Q: An arginine on a short helix stands out among the many acidic residues of this site. The target is (S)-ureidoglycine aminohydrolase cupin domain-containing protein, and its partner is a 91-residue minibinder.

Target: MTTPNFLSVDTDSVEPEAGAPAPDRLISGDPKFRTWNVEERDGGLYAGIWESTPGKWRIVYDEWEFCHILSGVSVISEDGGEARTVRAGDSFVLRPGFKGSWEVLETTRKEYVIKL

Starting binder: GYLKKESLERLYEIAKKYKEVDQINGYVKGDVGVVEIIFLVDDGKPYYRVMVDLKTKEVKIKNLRGKSDEYMTEELRKVIKEVIEVLKNEN

Computed backbone of the complex, before any changes:
Amino acid sequence: MTTPNFLSVDTDSVEPEAGAPAPDRLISGDPKFRTWNVEERDGGLYAGIWESTPGKWRIVYDEWEFCHILSGVSVISEDGGEARTVRAGDSFVLRPGFKGSWEVLETTRKEYVIKL
Amino acid sequence: GYLKKESLERLYEIAKKYKEVDQINGYVKGDVGVVEIIFLVDDGKPYYRVMVDLKTKEVKIKNLRGKSDEYMTEELRKVIKEVIEVLKNEN
């Protein structure tokens, strides 16, 4: 049970929000997002779990995001730079200024912390 | 809960119509319809939460970055107005 000063991050504690990339961001496929946004603090701090089915879309960050991949396979490509395959157990940070794409090859679930 | 299918379809048409929209999510919490809009513009990514009480039709808008409306241009206001109308018709 969650208490005032301890918050479990899981998919059982909140209902997911459904989403998808806007059509102008979509590169291929028909990815469908589910987001369990478990923590929200004033000043744009979020923590939760996100999931997407296969597809590819453009991402442009002016936020800071820590990601830990729980399952699946995705490829994250930076404009003018490297493509990186991420799988269960991988952790990484996307920083303000990152521009590129996220491609889900196998339905990917991640834990995240976002600072806006 | 989920917004009605018709409302989700209208939200996706809004996202298609306006290039400023990066992502749009919708859901219902209790008696309140909620849409979260992520914009992508030259100066950054404004995040807004639009909330409409489904019984009274009262509207609240929250800037999720905790800032004033520094990114709220007339273009973004148009999107938000259309989203409000979708939520007012959710029933």
């Amino acid at each position: 049970m969650t208490t005032p000063n301890f918050l479990s991050v899981d998919t059982d504690s909140v209902e997911p929000e459904a989403g998808a990339p806007a059509p102008d961001r979509l590169i291929s496929g028909d990815p469908k997002f589910r987001t369990w946004n478990v923590e929200e603090r004033d000043g744009g701090l979020y923590a939760g779990i996100w999931e997407s089915t296969p597809g590819k879309w453009r991402i442009v960050y002016d936020e800071w995001e820590f990601c830990h991949i729980l399952s699946g396979v995705s490829v994250i490509s930076e404009d003018g730079g490297e493509a990186r395959t991420v799988r269960a157990g991988d952790s990484f940070v996307l920083r303000p200024g990152f521009k590129g794409s996220w491609e889900v090859l196998e339905t990917t679930r991640k834990e995240y912390v976002i600072k806006l | 809960g989920y917004l009605k299918k018709e409302s989700l379809e209208r939200l996706y048409e809004i996202a298609k119509k306006y290039k400023e929209v990066d992502q749009i999510n919708g859901y219902v919490k209790g008696d309140v319809g909620v849409v979260e809009i992520i914009f992508l513009v030259d100066d950054g990514k404004p995040y807004y939460r639009v909330m409409v009480d489904l019984k009274t039709k009262e509207v609240k808008i929250k800037n999720l970055r905790g800032k004033s409306d520094e990114y709220m241009t007339e273009e973004l206001r148009k999107v938000i107005k259309e989203v409000i109308e979708v939520l007012k018709n959710e029933n």

How do they meet?

A: That arginine, target R25, forms a salt bridge with binder D22. Elsewhere, binder K45, R49 and R65 pair with target E63, E40 and D62, respectively. All structures and effects here come from computation, with nothing measured experimentally. Each mutant is built on and compared with the incumbent, the best design so far.

Q: What does the binder mutation Y47->A do?

A: Y47, on the third strand, hydrogen-bonds to target E63 and rests against L116. The mutant scores far below the incumbent and has no reliable pose. Alanine lacks both the hydroxyl and the ring, which probably explains the loss.

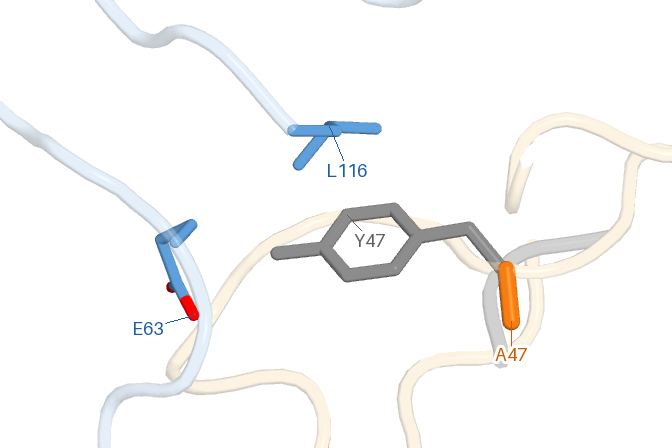
Binder Y47->A is overlaid on the earlier pose, with the old side chain gray, the new one orange, and target E63 and L116 blue. Here and below, any dashes link polar atoms that lie close in one sampled model; only those that persist from model to model count as bonds in the text.

Q: And Y47->R?

A: This replaces the same tyrosine beside target E63 and L116, and it comes out behind in the prediction. Its placement is uncertain. Arginine could complement the nearby acids, but charge apparently cannot substitute for tyrosine's fit.

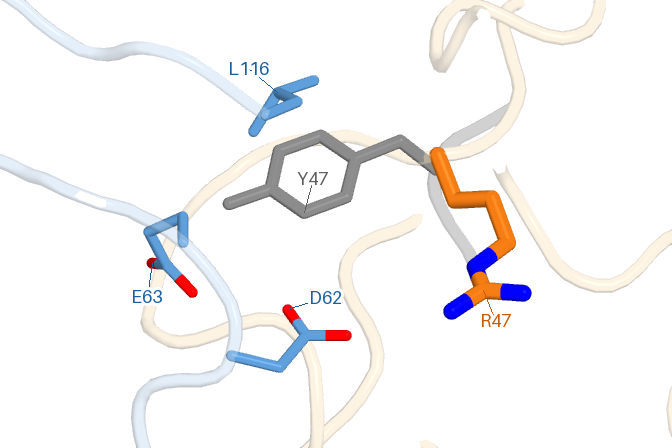
Binder Y47->R is overlaid on the earlier pose beside target D62, E63 and L116.

Q: What about L40->M?

A: L40 sits in a loop, against target R25 and V60. The mutation is predicted to impair binding, and no dependable arrangement emerges. Both side chains are hydrophobic, so leucine's branched shape may suit this spot better than flexible methionine.

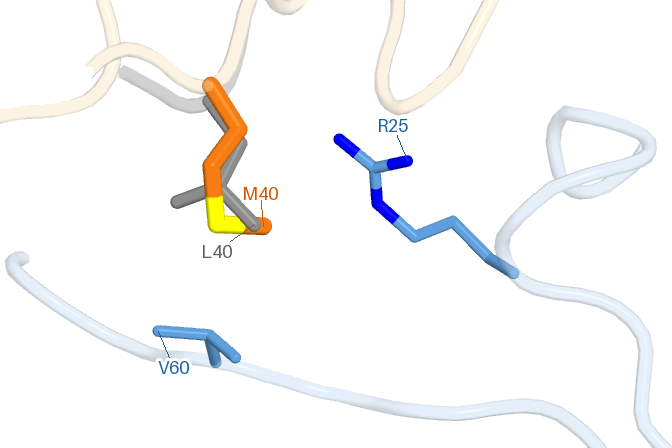
Binder L40->M appears with target R25 and V60.

Q: How does K19->Y fare?

A: Loop residue K19 hydrogen-bonds through its backbone to target R25. The mutant comes out far behind in the prediction, with its position unresolved. Tyrosine has the same backbone atoms, so that contact alone does not explain the drop.

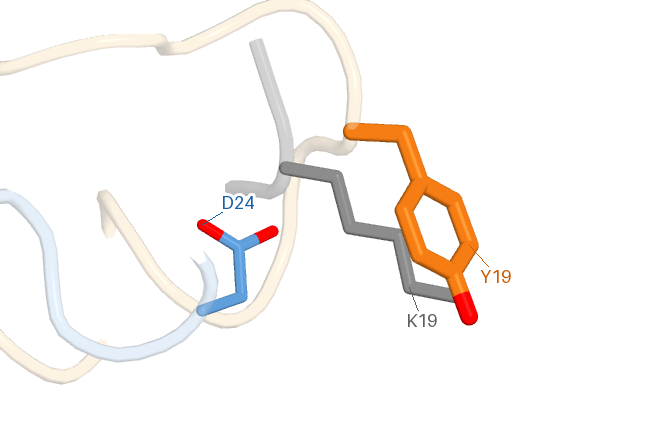
Binder K19->Y is shown near target D24.

Q: Suppose A15->V and L40->M come together?

A: A15, on the first helix, touches target A22, while binder L40 meets target R25 and V60. The pair scores far below the incumbent and cannot be placed reliably. Since L40->M alone costs less, valine seems to add harm, perhaps by crowding a space sized for alanine.

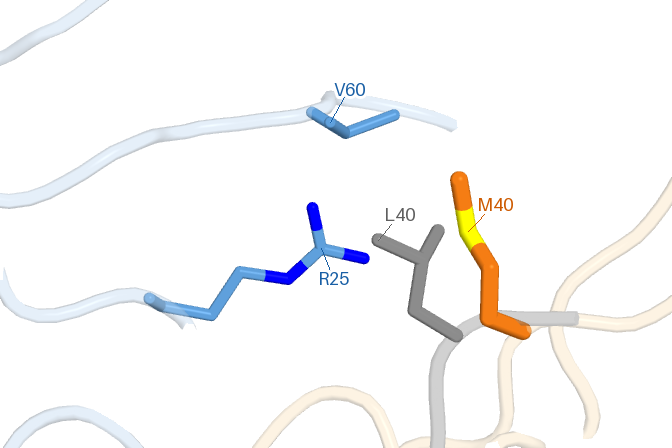
Binder L40->M, from the paired mutations, is drawn with target R25 and V60.

Q: What happens with L64->K and R65->E?

A: In this loop, L64 only grazes target E40, G44, Y46 and L116. Binder R65 forms a salt bridge with target D62 and leans on L116. Together the mutations are predicted to impair binding greatly, leaving no trustworthy pose. Glutamate might be repelled by the acidic patch, but its effect cannot be separated from the lysine's.

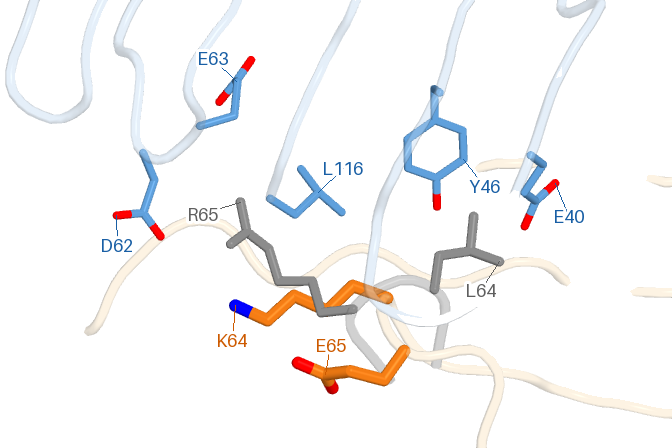
Binder L64->K and R65->E appear with target E40, Y46, D62, E63 and L116.

Q: And Q23->M?

A: Q23, on the first strand, lies against target F33. The mutant scores below the incumbent, which is still the starting design. Methionine often suits an aromatic neighbour, and without a dependable pose the cause remains unclear.

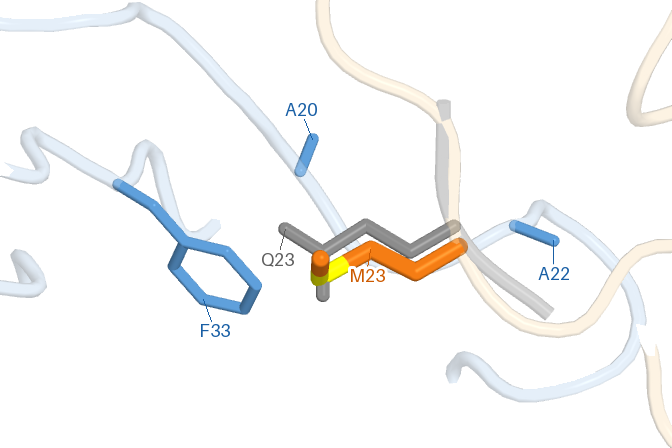
Binder Q23->M is shown with target A20, A22 and F33.

Q: What does N25->G do?

A: N25, on the same strand, brushes target E17 through A20. This mutant comes out ahead in the prediction and becomes the incumbent. G25 itself makes little contact, but binder I24 gains a backbone hydrogen bond to the backbone of target A20, and the backbone of binder V21 bonds to target R25. Removing the side chain probably lets the strands draw closer.

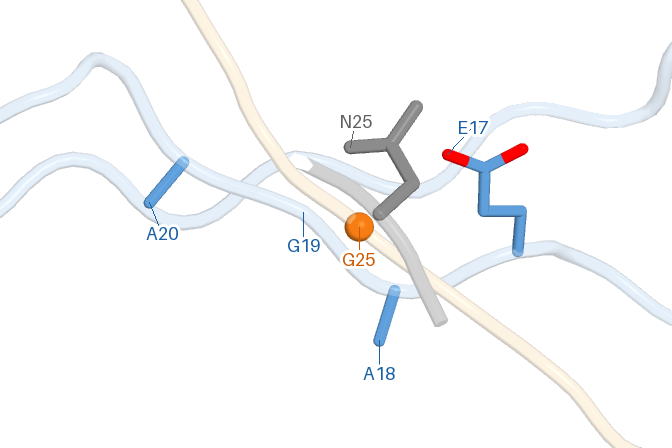
Binder N25->G is drawn alongside target E17, A18, G19 and A20.

Q: How about L64->W?

A: L64 has only glancing contact with target E40, G44, Y46 and L116. The mutation is predicted to impair binding. Tryptophan does settle against target E40 and Y46, but binder V21 loses its bond to target R25. The bulky ring may shift the binder, gaining local packing at a cost elsewhere.

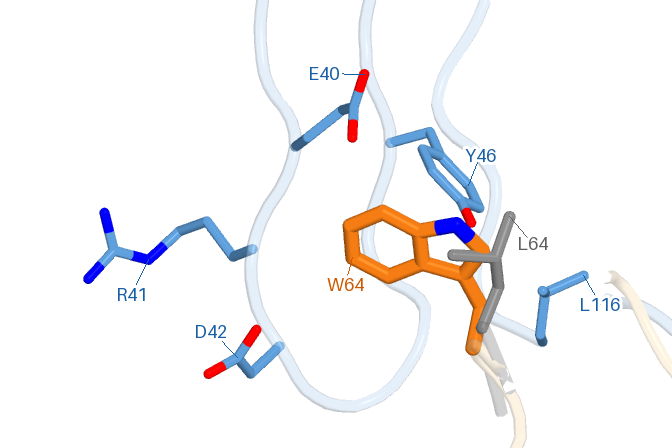
Binder L64->W appears with target E40, R41, D42, Y46 and L116.

Q: And Y27->F?

A: Y27, on the first strand, rests against target E17. The mutant scores about level with the incumbent and is not kept. Phenylalanine preserves the contact, suggesting that the hydroxyl adds little.

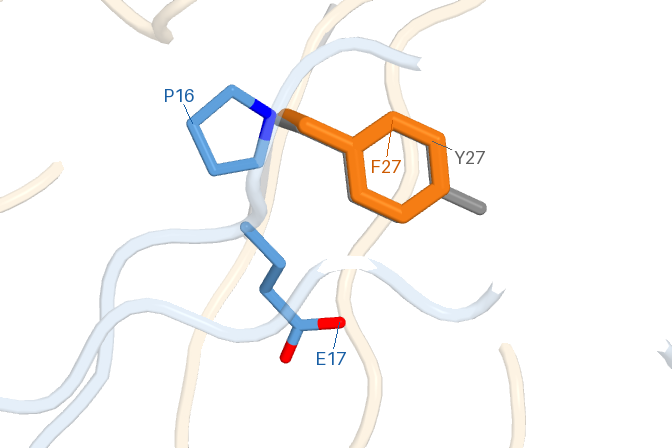
Binder Y27->F is shown beside target P16 and E17.

Q: What follows from K16->G?

A: K16, on the first helix, lies against target P23. The mutant scores far above the incumbent and replaces it. Glycine hardly reaches that proline, while binder Y12 gains packing against target K32. Glycine usually destabilizes helices, but here shedding a long side chain may let the helix sit better on the target.

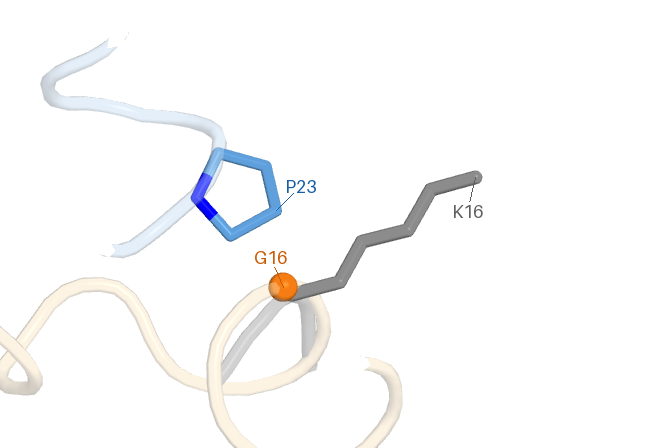
Binder K16->G is drawn with target P23.

Q: What about L76->Q?

A: L76, on the second helix, has no consistent contact with the target. The mutation is predicted to improve binding and is carried forward. Glutamine makes no lasting contact either, yet the backbone of binder G1 now hydrogen-bonds to target E15, and binder Y2 meets target R34. The effect looks indirect, and the contacts do not reveal how it arises.

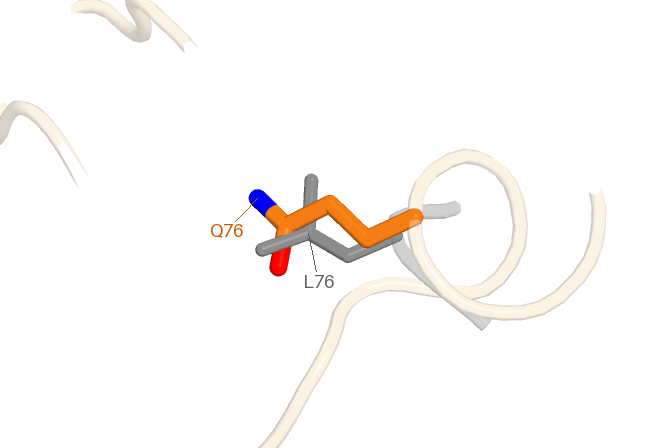
Binder L76->Q is shown with no target residue close enough to draw.

Q: How do Y12->L and G25->E fare together?

A: Helix residue Y12 covers target G19, A20 and K32, while binder G25 skims target E17, A18 and G19. The mutant comes out far behind in the prediction. Leucine scarcely touches the target. Glutamate meets target A18 and G19 and hydrogen-bonds to T35, but brings its negative charge near E17. Binder K45 gains contact with target Y61, whereas binder Y2 and L8 lose target R34 and A18, respectively. Lost aromatic packing and charge repulsion could both contribute.

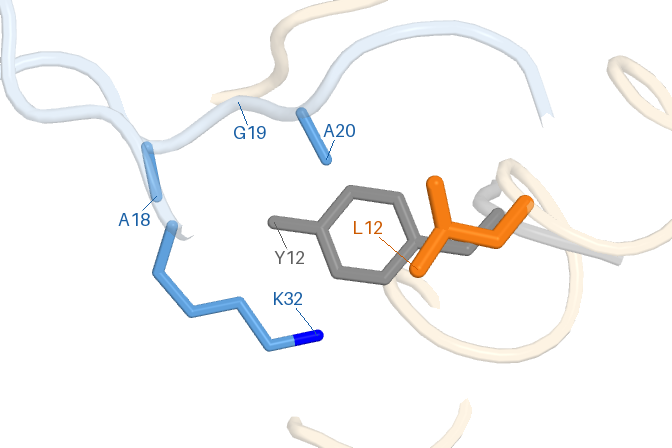
Binder Y12->L appears with target A18, G19, A20 and K32.

Q: And V21->W with L64->V?

A: Loop residue V21 touches target A22 and bonds through its backbone to target R25. Binder L64 lightly meets target E40, G44, Y46 and L116. The pair scores far below the incumbent, with no convincing placement. Tryptophan may be too large beside the paired strands, though valine could share the blame.

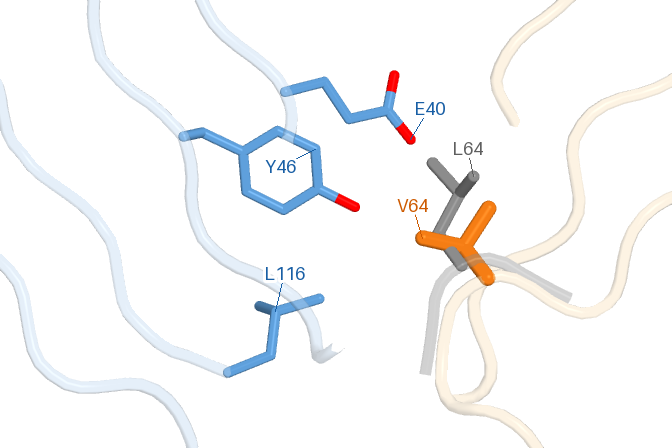
Binder L64->V is drawn with target E40, Y46 and L116.

Q: What do E36->N and G44->K do?

A: E36, on the second strand, sits near the like charge of target E17, and binder loop residue G44 grazes target D62. This mutant comes out ahead in the prediction and becomes the incumbent. Asparagine rests against target E17 and hydrogen-bonds to it. Lysine still only brushes target D62, but neighbouring binder D43 gains a salt bridge to target K99. Relief of repulsion is a plausible reason, although neither mutation is assessed alone.

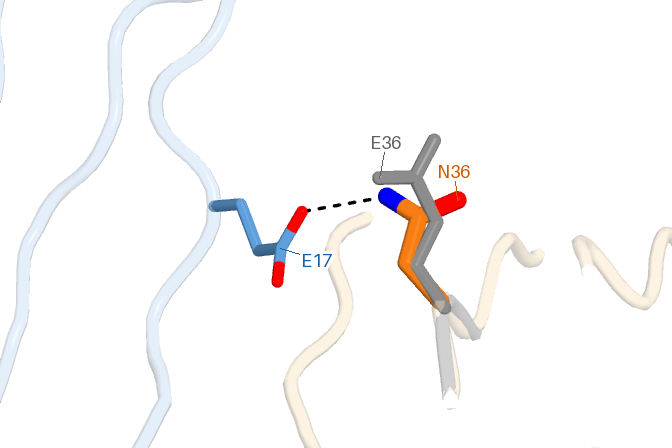
Binder E36->N is shown beside target E17.

Q: What about D43->N with R49->L?

A: D43, in a loop, and R49, on the third strand, form salt bridges with target K99 and E40, respectively. The combination is predicted to impair binding severely. Asparagine is left just skimming target V60, D62 and K99, and leucine hardly meets target E40. Losing the charge pairs probably explains the result, with each one's share unknown.

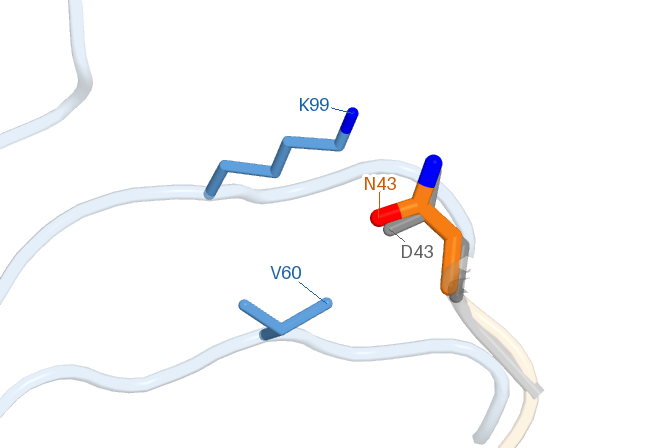
Binder D43->N appears with target V60 and K99.

Q: And R65->N?

A: R65 pairs with target D62 and lies against L116. The mutant comes out roughly even in the prediction, so the incumbent stays. Asparagine makes only faint contact with target G43, G44 and L116, suggesting that this salt bridge is dispensable here. The earlier drop with L64->K and R65->E may therefore reflect the introduced charges, though that mutant has a different background.

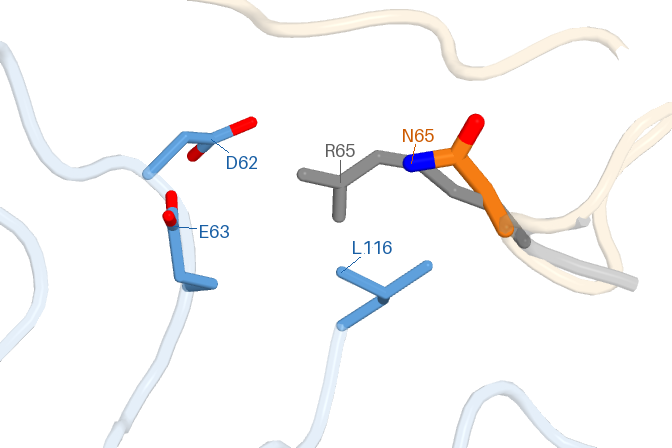
Binder R65->N is drawn with target D62, E63 and L116.

Q: Which design stands best overall?

A: The incumbent carrying K16->G, N25->G, E36->N, G44->K and L76->Q. It scores far above the start, and its interface is predicted with confidence.

Its sequence: GYLKKESLERLYEIAGKYKEVDQIGGYVKGDVGVVNIIFLVDDKKPYYRVMVDLKTKEVKIKNLRGKSDEYMTEEQRKVIKEVIEVLKNEN

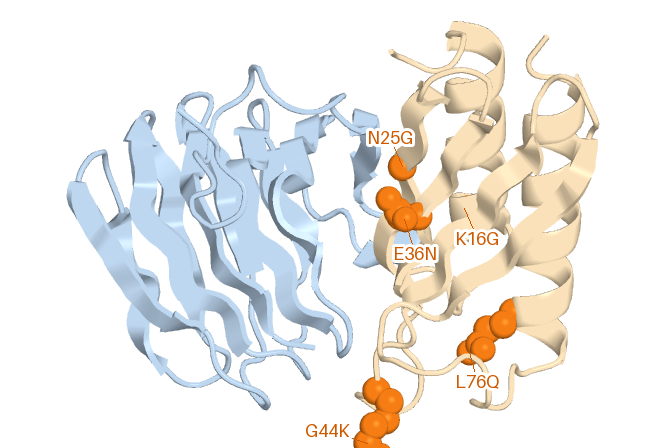
The whole complex shows the target in pale blue and the binder in pale orange, with side chains that differ from the start as orange spheres.

Q: What does this target want from a binder?

A: The predictions favor close backbone pairing, with binder D22, I24 and G26 bonding to target A22, A20 and A18. Glycine is favored at binder positions 25 and 16, probably because it leaves room. Target R25 is held by the acidic side chain of binder D22 and the backbones of binder K19 and V21.

Around that core, they favor tyrosine at binder position 47 against target E63 and L116, leucine at binder 40, glutamine at 23 and apparently a small residue at 15. Either tyrosine or phenylalanine serves at 27, and glutamine at 76 seems to help indirectly. Paired mutations support, less directly, an aromatic binder residue at 12, a neutral hydrogen-bonding one at 36, and opposite charges facing target K99 and E40 from binder 43 and 49. Binder K45 also engages target D62 and E63, though it is never varied.

The predictions argue against acidic side chains near target E17, and against extra bulk at binder 64 and possibly 15 and 21. Added local contact appears to be a poor trade when it disturbs the rest of the interface.